The target is a contact-dependent growth inhibition system immunity protein from Hymenobacter.

Target sequence: MREVGLWPRLIEINYINLHETLNELEGRSFLAEAPTELIRKCIAYKKLPIGDLSVEQLRLLIGQNIGLPYLLPLAINMLAVDPLLEGDFYEGDLLMSVLRVDKDYWKEDIRNKKAVKAILELHKFRLQNEGIRELWQAIKVFEVA

Starting minibinder: MKNYRAYLERIPTISLEELEELLEEYGEIYVANMADGYIILVQTPDGELKVYKLEEEEEEEEQ

Every structure and outcome here is a computer prediction, and none has been measured in the lab.

What happens when the starting binder takes N3M, L23I, V31L and Y38W? The variant comes out behind in the prediction. Neither it nor the start settles reliably onto the target, so contacts cannot explain the difference. The start remains the template, the design that new mutations are made on.

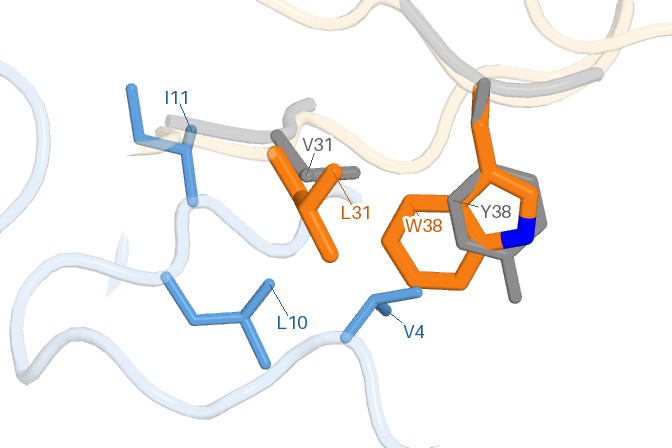
V31L and Y38W near target Val4, Leu10 and Ile11, with the old binder overlaid on the new pose: old side chains gray, new ones orange, target residues blue. These views use one predicted model apiece and draw its polar contacts as dashes; only those that persist from model to model count as bonds in the text.

How about Y4F in the first helix, with Q43I in the second strand? The pair is expected to help and becomes the template. A credible binding pose appears, with binder Phe4 against target Leu18, Leu74, Asn77 and Met78, and binder Ile43 against target Ala118. Both mutations remove polar groups, which plausibly suits these mostly greasy surfaces.

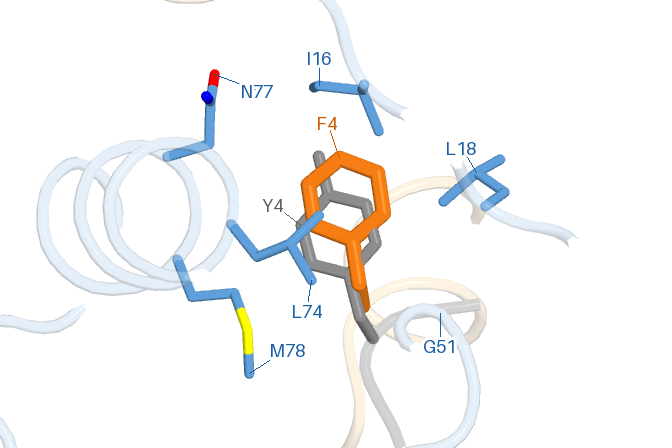
Y4F among target Leu18, Leu74, Asn77 and Met78.

What do E20M, E28W and D36S do? They are expected to hurt, and the pose becomes uncertain. In the template, binder Glu28 rests on target Ile11, Glu20 grazes target Trp7, and Asp36 has no lasting partner. Tryptophan may be too bulky at position 28, though any of the mutations could be responsible.

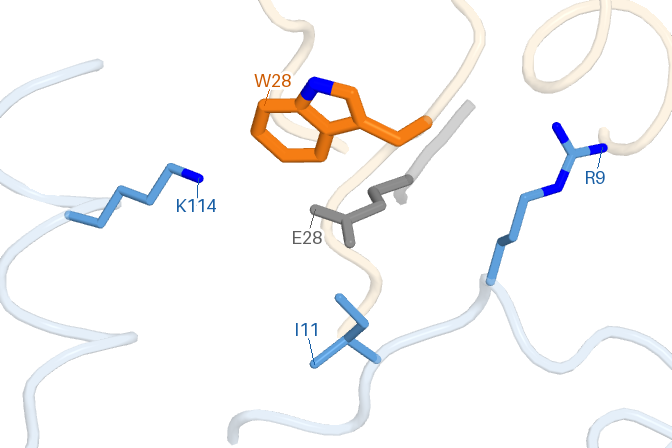
E28W overlaid on the template's pose, near target Arg9, Ile11 and Lys114.

And Y7F in the first helix, with A32L and M34L in the first strand? This variant comes out ahead in the prediction and takes over as template. Binder Phe7 keeps the tyrosine's contacts with target Asn77, Met78 and Val81. Leu32 presses on target Asn14 and Ile16, which alanine only brushed, and Leu34 moves from target Ile16 to Leu18. Fuller nonpolar packing may outweigh the backbone hydrogen bonds that binder Val31 loses as the pose shifts.

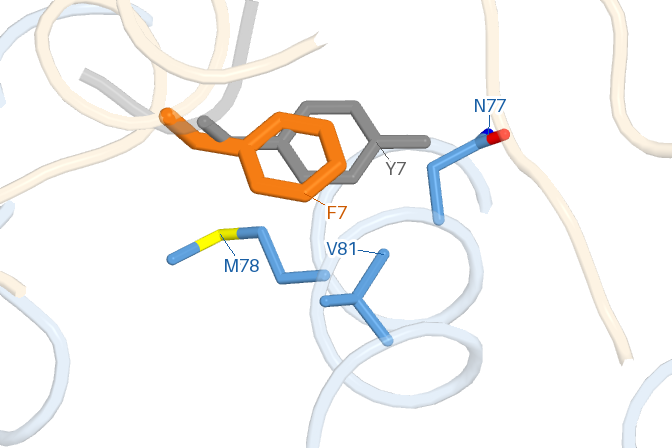
Y7F beside target Asn77, Met78 and Val81.

Where do N3V, R5S, F7Q and G47M lead? They are expected to hurt badly, leaving no dependable pose. Binder Arg5 had a salt bridge to target Asp52 and hydrogen bonds to target His19 and the Leu18 backbone, a reach serine cannot match. Gln7 also replaces a ring against target Met78 and Val81 with a polar group. Both are likely costs.

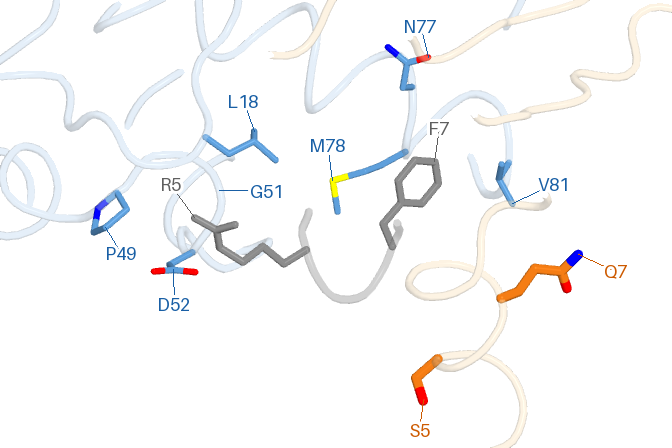
F7Q and R5S overlaid on the template's pose, near target Leu18, Asp52, Met78 and Val81.

Does A35E, in the loop after the first strand, matter? The prediction is about level, so the template stays. In a shifted pose, binder Glu35 touches target Asn17 and forms a backbone hydrogen bond with Ile16, a bond that needs no particular side chain.

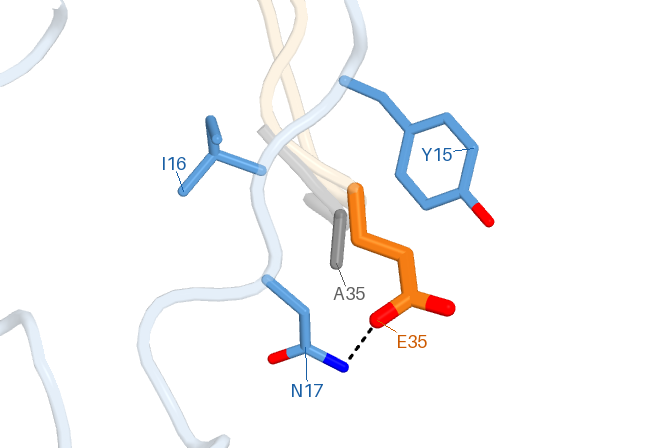
A35E beside target Tyr15, Ile16 and Asn17.

How do M1F and L32I fare? They come out behind in the prediction. Binder Phe1 adds target Val81 and Leu85 to methionine's contact with Met78, while Ile32 trades target Ile16 for Ile13 and the pose moves. Isoleucine branches closer to the backbone than leucine and may fit this spot less well.

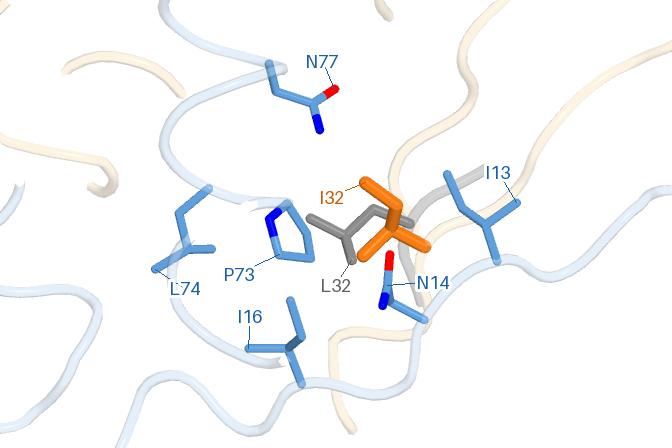
L32I near target Ile13, Asn14 and Ile16.

What about F4W, V31K and L32A? Together they are expected to hurt a great deal, and the binder's placement becomes unreliable. Trp4 may crowd the site between target Leu18, Leu74 and Met78. Lys31 brings a charge near target Ile13, and Ala32 gives up leucine's reach toward target Ile16.

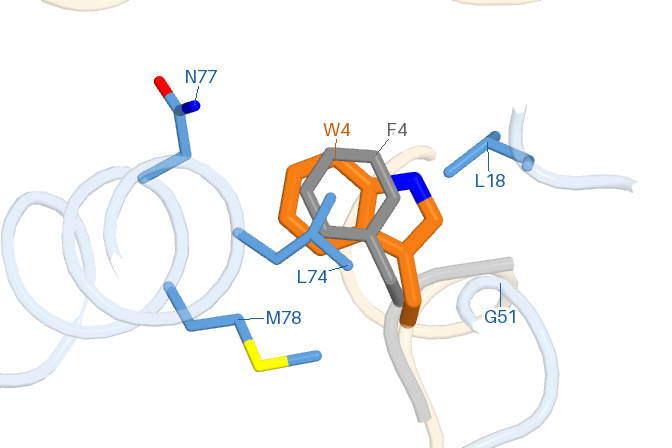
F4W among target Leu18, Leu74 and Met78.

What does M1L do alone? It leaves the prediction essentially unchanged and is not kept. Binder Leu1 holds on to target Met78 and adds Leu85, so either nonpolar side chain seems to serve at this end of the chain.

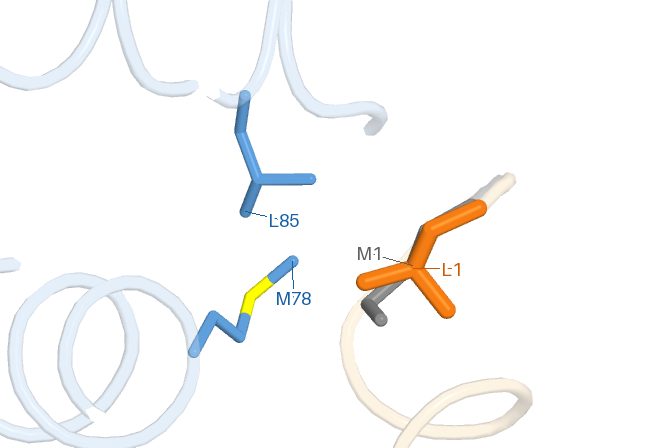
M1L beside target Met78 and Leu85.

How does the template respond to F4Y, L8F and A35E? The combination is expected to hurt. Binder Tyr4 gains a hydrogen bond to target Asn77, Phe8 reaches target Asn77 and Met78, and Glu35 lies on target Tyr15. But the pose shifts and binder Phe7 loses Asn77. The added bulk may displace the helix, since new contacts bring no overall gain.

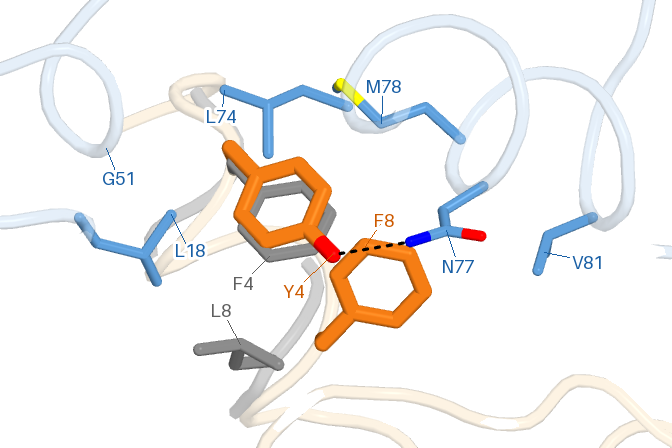
F4Y and L8F near target Leu18, Leu74, Asn77 and Met78.

What comes of L23F, E28D and E48F? The variant falls behind in the prediction. Binder Phe23 meets target Trp7 as leucine did, Asp28 gains a salt bridge to target Arg9, and position 48 stays out of contact. The pose moves and binder Lys2 loses its backbone hydrogen bond to target Val55, which may offset the new bridge.

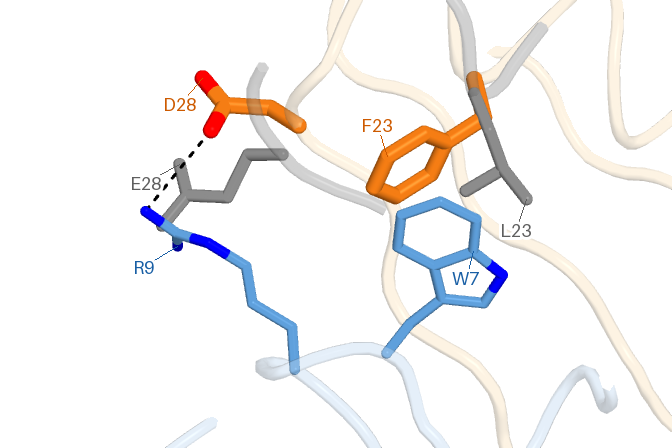
L23F and E28D near target Trp7 and Arg9, with the old binder overlaid on the new pose.

What is the effect of G27A, in the loop before the first strand? It is expected to help and joins the template. Binder Ala27 only skims target Arg9, but binder Leu23 gains a backbone hydrogen bond to that arginine. Alanine is less flexible than glycine, so it may steady the loop.

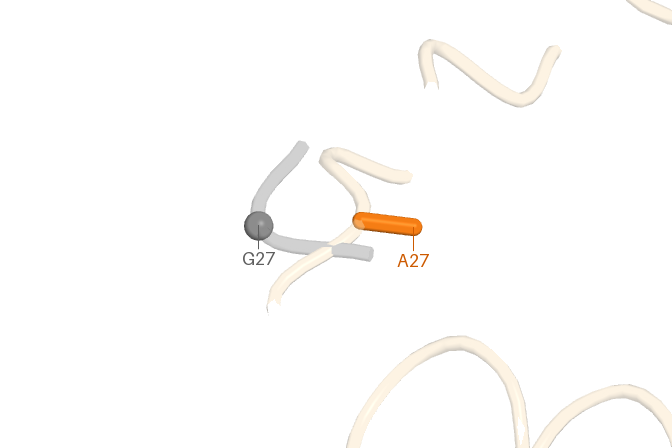
G27A, with no target residue close enough to be drawn.

Do E24K, Y30F and L49I change anything? The prediction barely moves, and they are set aside. Binder Lys24 stays off the target. Phe30 remains against target Lys114 and Ala115 while trading Ile11 for Arg111, and Ile49 keeps leucine's partners, target Ala80, Ile119 and Leu122. These look like interchangeable side chains.

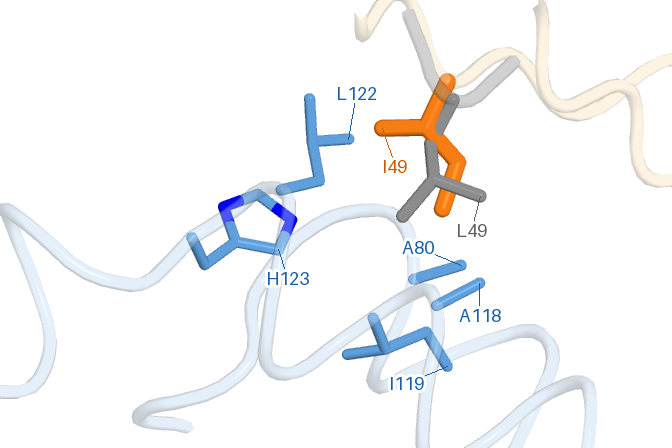
L49I near target Ala80, Ile119 and Leu122.

What if the binder takes V31I and P45F? It comes out far behind in the prediction. Binder Val31 touched target Leu10 and Ile13 and made backbone hydrogen bonds with Ile11 and Glu12, whereas Ile31 retains only Ile13. The larger side chain may pry the paired strands apart. Position 45 has no steady target contact either way, but losing its proline could affect the fold.

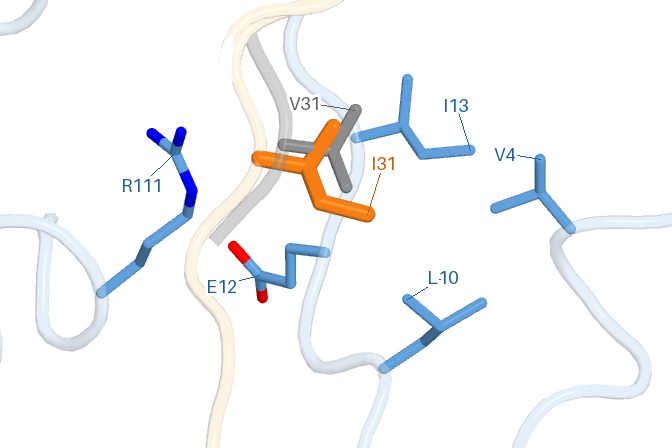
V31I near target Leu10, Glu12 and Ile13.

How do L16R, I29G, L32E and N33H play out? They are expected to hurt. Binder Gly29 loses isoleucine's contact with target Leu10 and its backbone bond to Arg9. Glu32 forms a hydrogen bond with target Asn77 but puts a charge against nonpolar Ile16 and Pro73. Arg16 and His33 keep the old contacts, making positions 29 and 32 the likelier causes.

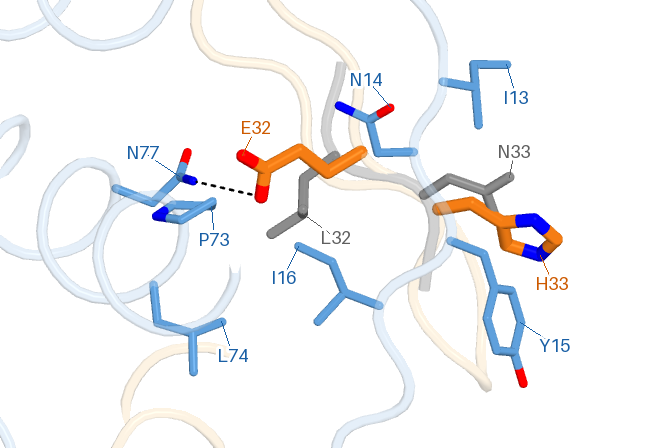
N33H and L32E near target Asn14, Tyr15, Ile16 and Asn77.

What happens with F4K by itself? It is expected to hurt severely, and no trustworthy pose remains. Binder Phe4 sat among target Leu18, Leu74 and Met78, a greasy patch that probably cannot accommodate lysine's charge or make up for the lost ring.

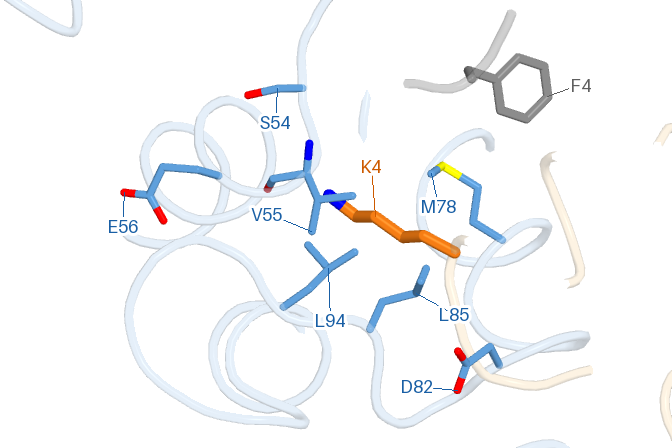
F4K overlaid on the template's pose, with target Val55, Met78 and Leu85 among the residues drawn.

And L16Y with Y30F, A35E and L49I? This variant comes out ahead in the prediction and becomes the template. In the second helix, binder Tyr16 lies against target Trp7, which leucine scarcely reached, and binder Ile29 and Ile40 now meet Trp7 too. Phe30 adds target Glu12 and Ile49 adds target His123, while Glu35 loses alanine's backbone bond to target Ile16. The other mutations appeared earlier in level variants, which points toward Tyr16 without isolating it.

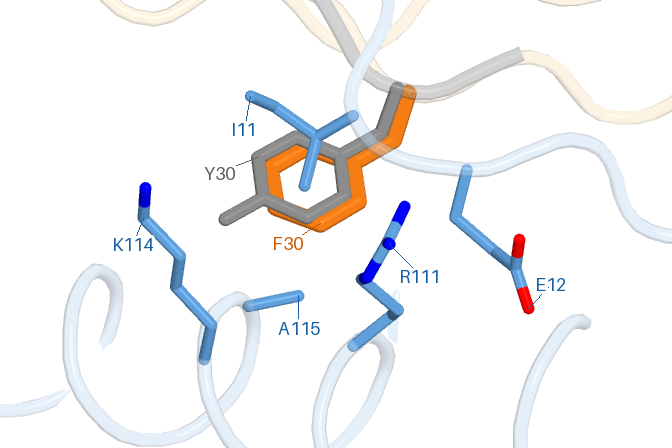
Y30F near target Ile11, Glu12, Lys114 and Ala115.

That variant is the best overall, far ahead of the start and with a confidently predicted interface.

Final sequence: MKNFRAFLERIPTISYEELEELLEEYAEIFVLNLEDGYIILVITPDGEIKVYKLEEEEEEEEQ

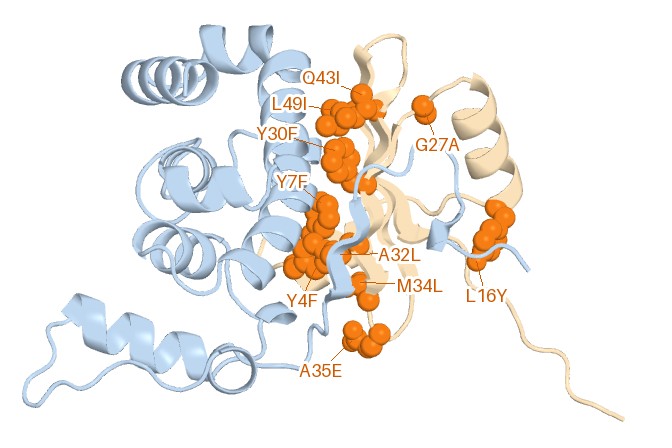
The final complex, with the target pale blue, the binder pale orange and side chains that differ from the start as orange spheres.

The predictions favor a binder whose first helix sets Phe4 against target Leu18, Leu74 and Met78, and Phe7 against target Met78 and Val81, with Arg5 reaching target Asp52 and His19. They favor a first strand that pairs backbone to backbone with the target between Arg9 and Ile16, carrying Ile29, a compact Val31 and leucines at 32 and 34, with alanine preferred to glycine at 27. Binder Tyr16, Leu19 and Leu23 cover target Trp7, while leucine or isoleucine at 49 suits target Ala80, Ile119 and Leu122.

The clearest thing to avoid is lysine at binder position 4. With less certainty, because these mutations came in groups, the predictions also disfavor larger rings at 4, serine at 5, glutamine at 7, glycine at 29, anything bigger than valine at 31, and shrinking or charging Leu32.